A methionine sits on a helix of our target, thiosulfate sulfurtransferase, offering a flexible, oily side chain among polar neighbours. Let's see what a nanobody makes of the surface around it.

Here is the target: MVERPCASSGVRDRNRTRAQLMTDIDLTELTERRDELVVLDVRALWEFDGSYGNDCCRRQGHIPGAIHFDVQELLTMGEVEVRERLGLPEGTEVVAYCHSGSRSQMATQALRALGFNARNYRGSWHEYAASDLPLEI

Here is our starting nanobody: EVQLVESGGGLVQPGGSLRLSCAASGGTSEYTVWGWFRQAPGKEREFVAAIMESLGLTAYADSVKGRFTISADNSKNTAYLQMNSLKPEDTAVYYCAKSEFFSRTDWGQGTLVTVSS

A model of the two together, with the target as the first chain:
Amino acid sequence: MVERPCASSGVRDRNRTRAQLMTDIDLTELTERRDELVVLDVRALWEFDGSYGNDCCRRQGHIPGAIHFDVQELLTMGEVEVRERLGLPEGTEVVAYCHSGSRSQMATQALRALGFNARNYRGSWHEYAASDLPLEI
Amino acid sequence: EVQLVESGGGLVQPGGSLRLSCAASGGTSEYTVWGWFRQAPGKEREFVAAIMESLGLTAYADSVKGRFTISADNSKNTAYLQMNSLKPEDTAVYYCAKSEFFSRTDWGQGTLVTVSS
Repeated sequence: MVERPCASSGVRDRNRTRAQLMTDIDLTELTERRDELVVLDVRALWEFDGSYGNDCCRRQGHIPGAIHFDVQELLTMGEVEVRERLGLPEGTEVVAYCHSGSRSQMATQALRALGFNARNYRGSWHEYAASDLPLEI
Repeated sequence: EVQLVESGGGLVQPGGSLRLSCAASGGTSEYTVWGWFRQAPGKEREFVAAIMESLGLTAYADSVKGRFTISADNSKNTAYLQMNSLKPEDTAVYYCAKSEFFSRTDWGQGTLVTVSS
């Protein structure tokens, strides 16, 4: 019971299930297993590159090594294009994050429907940016 | 085949409210995702909100969190966007989108929202 996501519109969703909670990953596991994980940043490009950040966060950028894949592209692309864009083997463990976990929860469900072992970093950039961990721009 | 029709746009003063509706022909499934997007003059289309009613999941752009609420009634094949505390920067053509993850996305024609004093 150590980490709970910061309250946001996505966190206040009353329909979270046990399966959704079982697919979450916290900052500790993400950090310890970073070399094993593919990390997907599903924010807008200007959030990812730090040119316009998330107003509540003092640090701007993305988790080092994260692949950018805006959720709006994920919502509108076909399966073949998504697979080509990602270039990842089936079953790859993919961690999605956004600013506060809501966009990445939807991305996680979409990626699981494609057969990826997708998990949601619910703390997302809001939590990561508050830490001393490295970032990229 | 699948047609989406937005309604509810118009002119409103800053601080005001509007409710957009999007009615679609065809049906829904457990994988139906509704989205609202917007395009301001001279800008690229941007994501506003999405909902997957079957799992109770919503997502919002940071710029609209706390002010906009997306909802859907899949039995009526309709999505809604409640827009409160409107600002001049919310001025755009708003588009409804409907998809079934990785299937073809169907788009509406758009409804204009103008926020100005």

Every structure and outcome here is computed, with no experimental confirmation. Numbering runs sequentially along each chain, following no antibody scheme.

That methionine is the target's Met106. At the start, the binder's CDR2 loop rests against it, CDR3 reaches the target's Thr76 and Ala110, and the framework meets the target's Gln72 and Arg103. All replacements are in the binder.

## Variant 1: position 57

We begin with Leu57→Tyr, and this binder is predicted to bind far more weakly than the start. In CDR2, Leu57 lies against the target's Gln105 and Met106. With tyrosine, no reliable binding arrangement emerges, so we can only infer that the ring fits poorly.

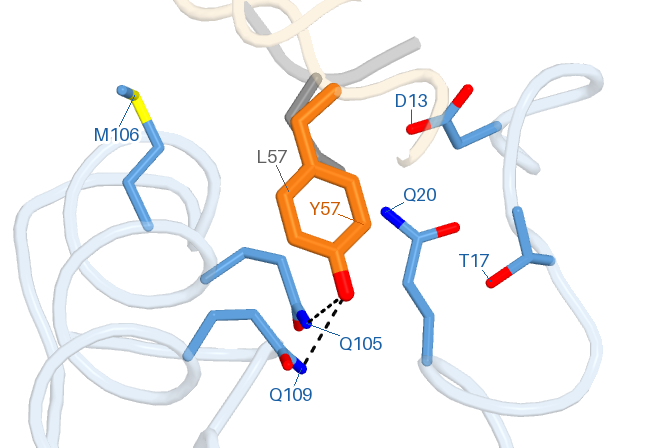
Leu57→Tyr, with the old side chain gray, the new one orange, and target residues including Gln105 and Met106 blue. Dashes in these pictures mark polar contacts in a single prediction; the text follows the consensus of the predictions, so the two can differ.

## Variant 2: positions 51, 101 and 102

If the binder takes on Ile51→Val, Phe101→Gln and Phe102→Trp, its engagement is expected to be badly impaired. The CDR3 phenylalanines cover a largely hydrophobic target patch around Ala110 and Leu114, while binder Ile51 only grazes target Met106. A polar amide or larger ring may suit that patch poorly, but the new contacts are uncertain.

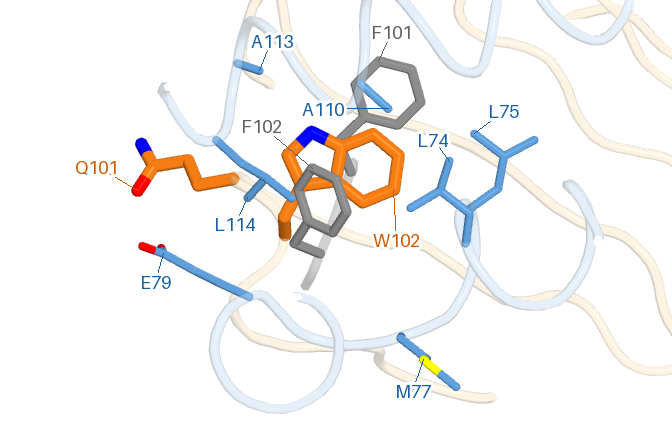
Phe101→Gln and Phe102→Trp, with target Glu79, Ala110 and Leu114.

## Variant 3: positions 56, 57 and 102

When Gly56→Asn, Leu57→Val and Phe102→Leu are introduced, the modelled complex is much weaker. The binder's Gly56 has no steady partner, and the other replacements shrink hydrophobic side chains that do. Lost reach is plausible, as is lost backbone freedom, but we have no dependable structure to consult.

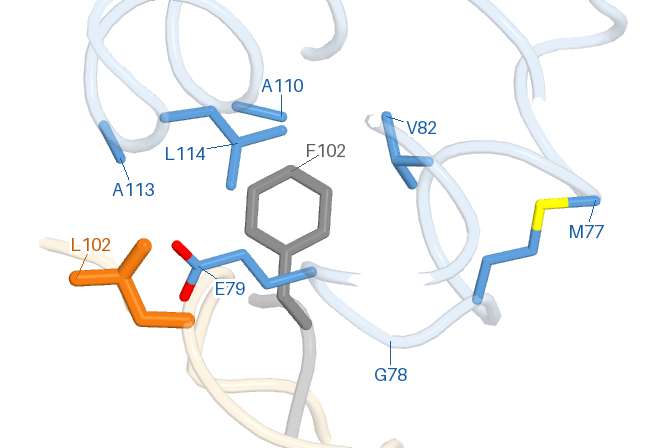
Phe102→Leu, with target Glu79, Val82 and Leu114.

## Variant 4: positions 51, 57 and 101

Next comes the variant with Ile51→Pro, Leu57→Trp and Phe101→Leu, whose predicted binding is far weaker than the start's. Its placement is uncertain. Proline may distort the strand entering CDR2, or tryptophan may crowd the target's Met106; we cannot single out any of the three.

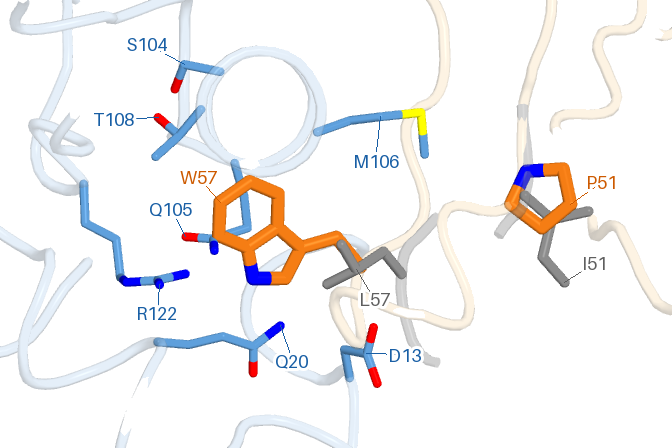
Leu57→Trp and Ile51→Pro laid onto the earlier design's pose, with target Gln105 and Met106.

## Variant 5: positions 55 and 58

If we make Leu55→Glu and Thr58→Asp, predicted binding is about the same. Where leucine leans on the target's Gln109, glutamate hydrogen-bonds to it and adds a backbone hydrogen bond with target Gln20. The aspartate, like the threonine, only brushes target Ser102 and Met106. This polar edge seems to tolerate charge, but without a gain we keep the starting design.

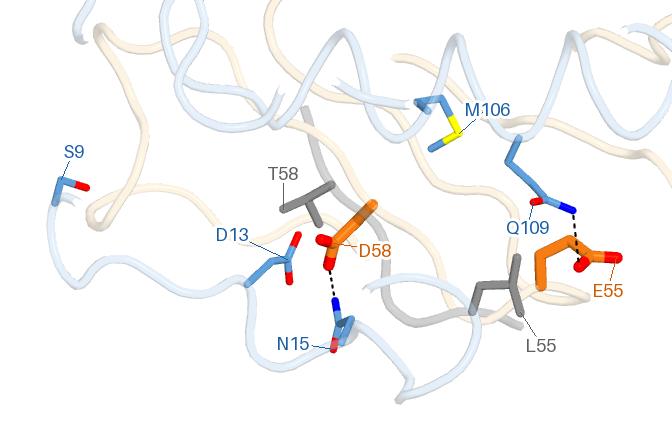
Leu55→Glu and Thr58→Asp, with target Met106 and Gln109.

## Variant 6: position 57

Now we evaluate Leu57→His, and this binder is computed to bind far more weakly. Leucine's contacts with target Gln105 and Met106 give way to no clear arrangement. As with tyrosine, a flat, partly polar ring appears a poor substitute for an aliphatic chain.

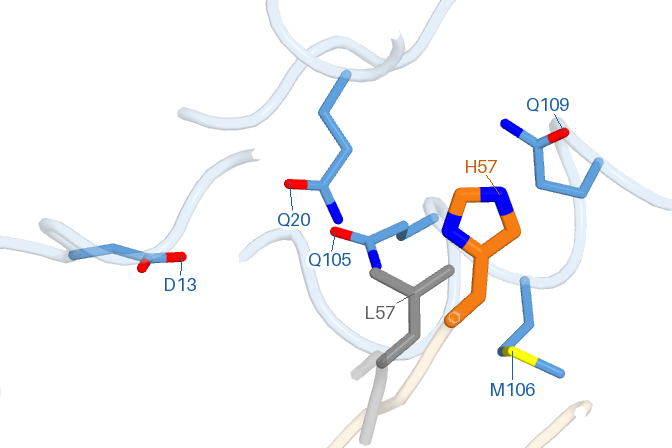
Leu57→His, with target Gln105, Met106 and Gln109.

## Variant 7: positions 33, 56 and 101

Give the binder Val33→Ala, Gly56→Phe and Phe101→Ala, and its predicted engagement falls sharply. Binder Val33 skims target Leu75 and Met106, and binder Phe101 covers target Gln109 and Ala110. The alanines may leave gaps, or the new ring may disturb CDR2; the variant cannot be placed well enough to say.

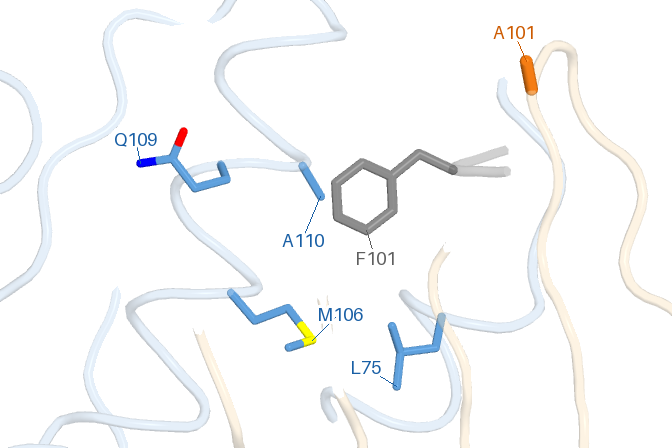
Phe101→Ala laid onto the earlier design's pose, with target Gln109 and Ala110.

## Variant 8: position 57

When Leu57→Ser is introduced, the predicted complex is weaker, though less drastically than with the rings. Its geometry is again unresolved. Serine is unlikely to crowd anything, which suggests that leucine's hydrophobic contact with target Gln105 and Met106 is itself useful.

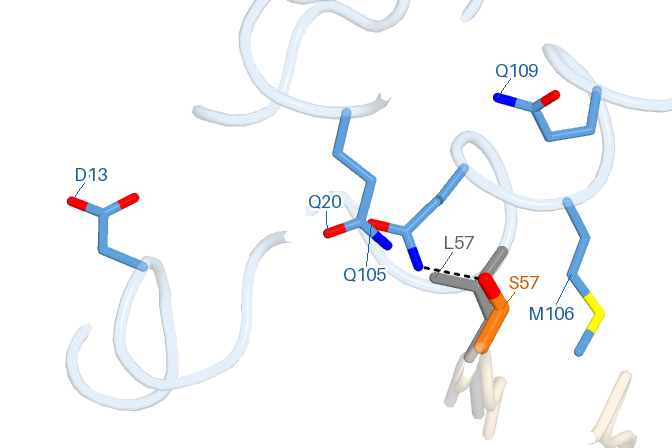
Leu57→Ser, with target Gln105, Met106 and Gln109.

## Variant 9: positions 56 and 101

Here we assess Gly56→Lys with Phe101→Tyr, and computed binding is weaker. Tyrosine adds a hydroxyl to the ring that meets target Gln109 and Ala110, while lysine replaces a flexible glycine. Either could be costly, and no trustworthy new contacts settle it.

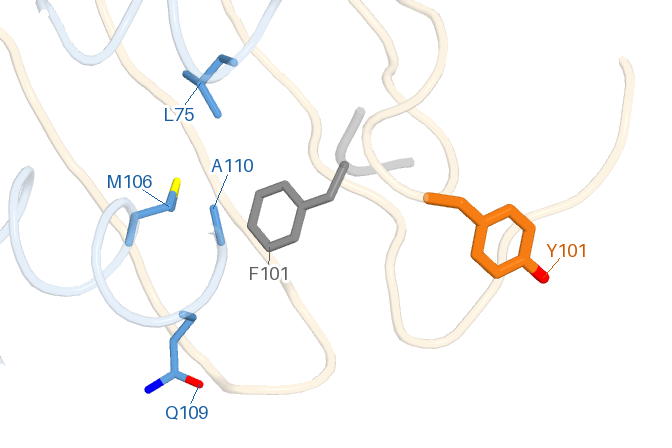
Phe101→Tyr laid onto the earlier design's pose, with target Gln109 and Ala110.

## Variant 10: positions 55 and 102

If we make Leu55→Phe and Phe102→Ala, binding is expected to stay about level. The new phenylalanine keeps leucine's contact with target Gln109, but alanine gives up broad packing and merely grazes target Glu79 and Leu114. New contacts may compensate, including binder Tyr31 on target Ala113 and binder Met52 on target Gln109. The start remains the best design so far.

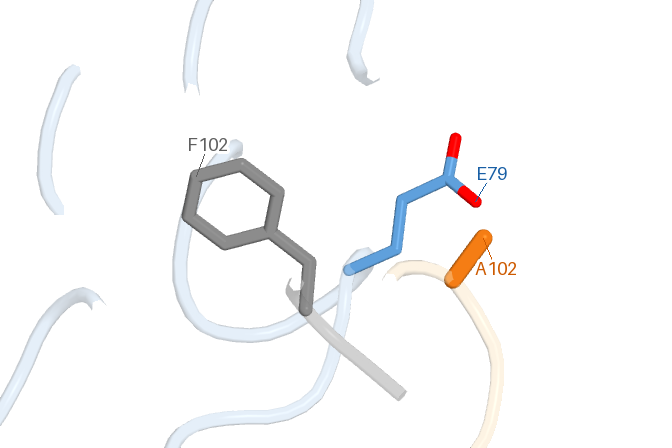
Phe102→Ala beside target Glu79, with the old binder laid onto the new pose.

## Variant 11: positions 99, 103 and 105

We evaluate Ser99→Ala, Ser103→Lys and Thr105→Ala, and this binder is predicted to bind more strongly. Its Ala105 keeps threonine's packing against target Thr76 and adds a backbone-to-backbone hydrogen bond there. Its Lys103 now skims target Thr76 through Gly78, while position 99 still brushes target Leu75. A smaller side chain at 105 may let the backbones approach, though the credit cannot be divided. We carry all three forward.

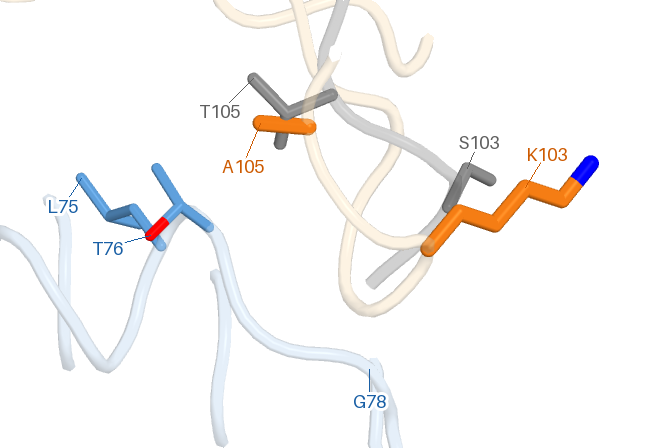
Thr105→Ala and Ser103→Lys, with target Leu75, Thr76 and Gly78.

## Variant 12: positions 55, 102 and 105

If this new binder takes on Leu55→Phe, Phe102→Leu and Ala105→Ser, its engagement is predicted to suffer. Position 55 gains fuller contact with target Gln109, but the new leucine covers less of the hydrophobic patch. The backbone hydrogen bonds to target Glu79 and Thr76 also disappear, which may explain the decline.

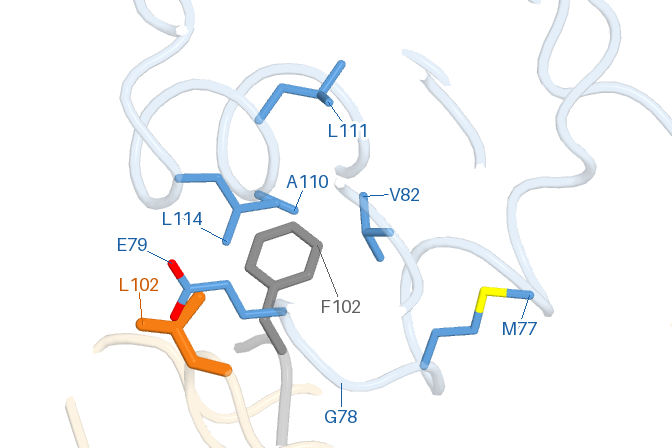
Phe102→Leu, with target Glu79, Val82 and Leu114.

## Variant 13: positions 58, 101 and 102

With Thr58→Pro, Phe101→Leu and Phe102→Tyr introduced, the modelled complex is weaker. Proline gains a backbone hydrogen bond to target Ser102, and leucine keeps target Ala110 while losing Gln109 and Ala113. Tyrosine leaves target Leu74 but hydrogen-bonds to the target backbone at Ala110 and Leu111. Burying a hydroxyl may cost more than it returns, though the contacts give no clear explanation.

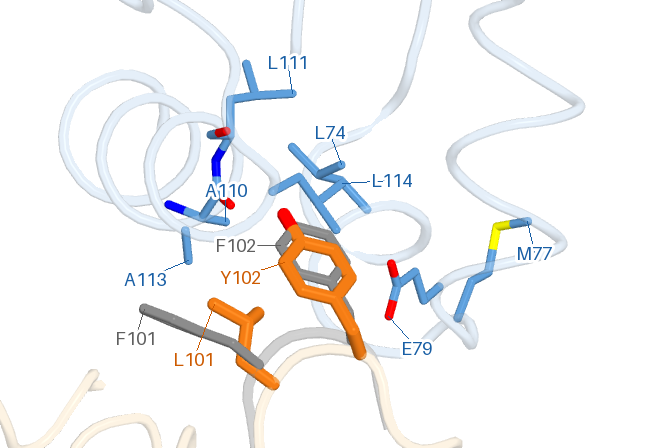
Phe102→Tyr and Phe101→Leu, with target Leu74, Ala110 and Leu111.

## Variant 14: positions 55, 101 and 104

Our next variant has Leu55→Asn, Phe101→Leu and Arg104→Trp, and its predicted binding falls far below that of the best design so far. Tryptophan cannot keep arginine's salt bridge to target Glu81, and the other replacements alter side chains near target Gln109. With no reliable placement, the cause stays open.

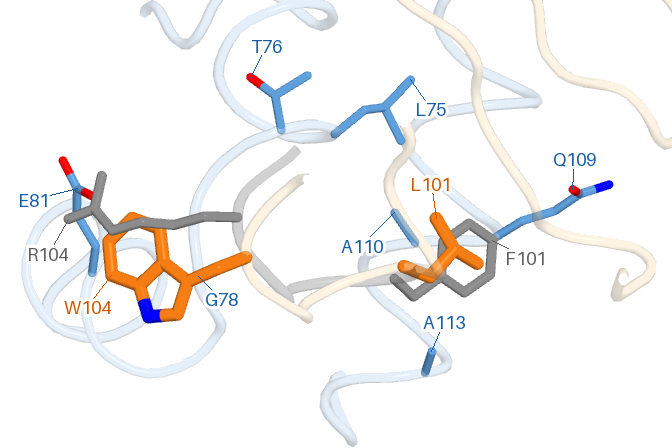
Arg104→Trp and Phe101→Leu, with target Glu81, Gln109 and Ala110.

## Variant 15: positions 101 and 104

If we make Phe101→Leu and Arg104→Pro, binding is expected to improve. Leucine retains the contact with target Ala110 and gains a backbone-to-backbone hydrogen bond with target Glu79. Proline trades the salt bridge to target Glu81 for packing against target Met77, and may steady the loop. Since the same leucine appears in poorer variants, context seems to matter. We keep both replacements.

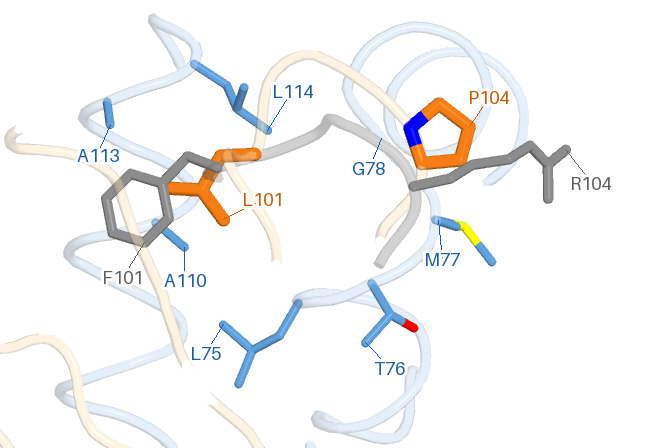
Phe101→Leu and Arg104→Pro, with target Met77 and Ala110.

## Variant 16: position 99

We evaluate Ala99→Ser, restoring the original residue, and this binder is predicted to bind more strongly. Alanine only grazes target Leu75, whereas serine hydrogen-bonds to its backbone, a likely source of the gain. Binder Val33 also settles against that leucine, and binder Asp62 forms a salt bridge with target Arg103. We keep serine, and suspect that variant 11 owes its gain to its other replacements.

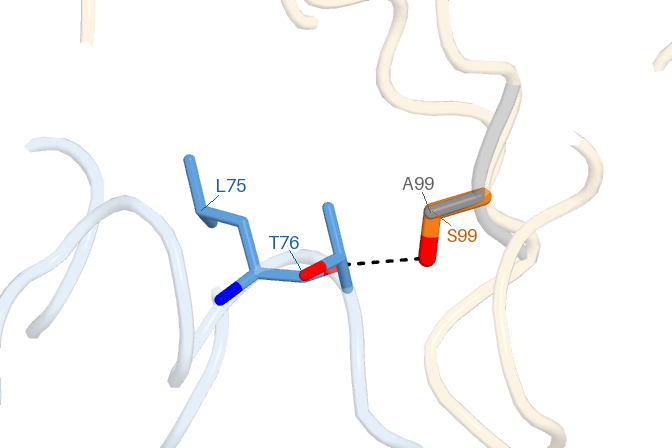
Ala99→Ser, with target Leu75 and Thr76.

## Variant 17: positions 33, 104 and 105

If the binder takes on Val33→Thr, Pro104→Ser and Ala105→Pro, its modelled engagement is severely impaired. Threonine loses valine's contact with target Leu75, and serine loses proline's with target Met77. The new proline, lacking an amide hydrogen, still touches target Thr76 but without the backbone bond. Binder Arg45 also loses its hydrogen bonding to target Gln72, so the disruption seems to reach the framework.

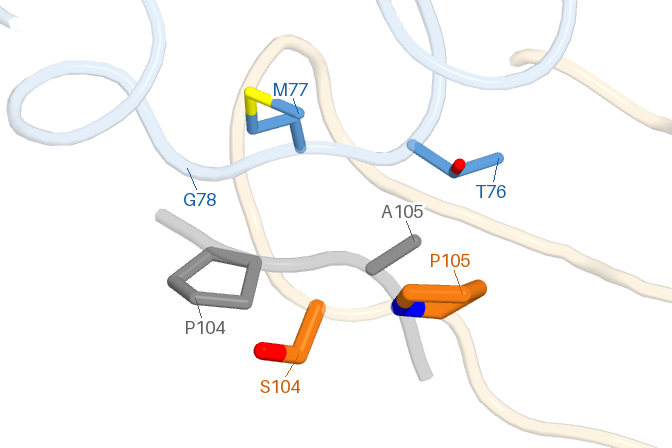
Pro104→Ser and Ala105→Pro, with target Thr76, Met77 and Gly78.

## Variant 18: positions 31, 59 and 105

When Tyr31→Asn, Ala59→Tyr and Ala105→Ser are introduced, the computed complex is far weaker. Binder Ala59 nestles among target Ser102, Arg103 and Met106, where tyrosine may not fit. But the other replacements put contacts with target Ala113 and Thr76 at risk, and no dependable structure separates these effects.

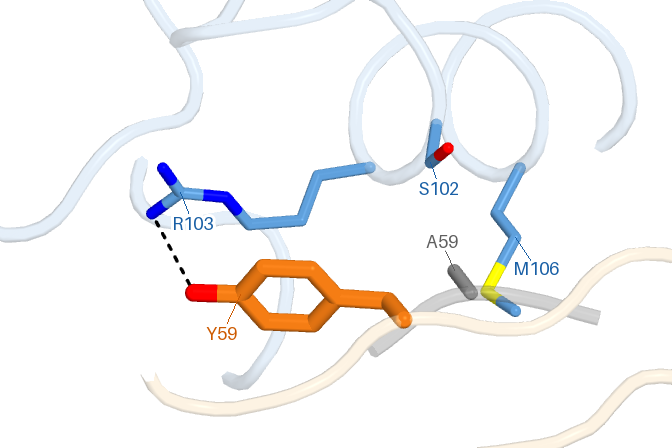
Ala59→Tyr, with target Ser102, Arg103 and Met106.

So our best design overall is variant 16, predicted to bind far better than the start. It carries Phe101→Leu, Ser103→Lys, Arg104→Pro and Thr105→Ala, all in CDR3, and its interface is modelled with confidence.

Here is its sequence: EVQLVESGGGLVQPGGSLRLSCAASGGTSEYTVWGWFRQAPGKEREFVAAIMESLGLTAYADSVKGRFTISADNSKNTAYLQMNSLKPEDTAVYYCAKSELFKPADWGQGTLVTVSS

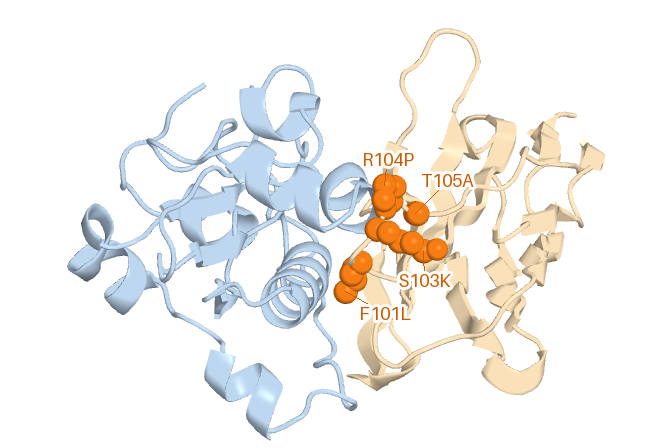
The whole final complex, with the target pale blue, the binder pale orange, and side chains that differ from the start as orange spheres.

What does this target want? The predictions favor a CDR3 that hydrogen-bonds to the target's backbone between Leu75 and Glu79. In the binder, that means a small hydroxyl on Ser99, with aliphatic Leu101, rigid Pro104 and compact Ala105, though only serine's benefit is isolated. Binder Phe102 meets target Leu114, yet alanine is tolerated there alongside Leu55→Phe.

Against the target's Met106, the predictions favor leucine at binder position 57 and, less certainly, a small residue at 59. The framework supplies further contacts, untested here: aromatic Phe37, Phe47 and Trp107, and charged Arg45 and Asp62.

They argue most directly against tyrosine, histidine or serine at binder position 57. More tentatively, since these come only in combinations, they discourage replacing the binder's Gly56 or Val33, putting tyrosine at 59, or exchanging Ala105 for serine or proline.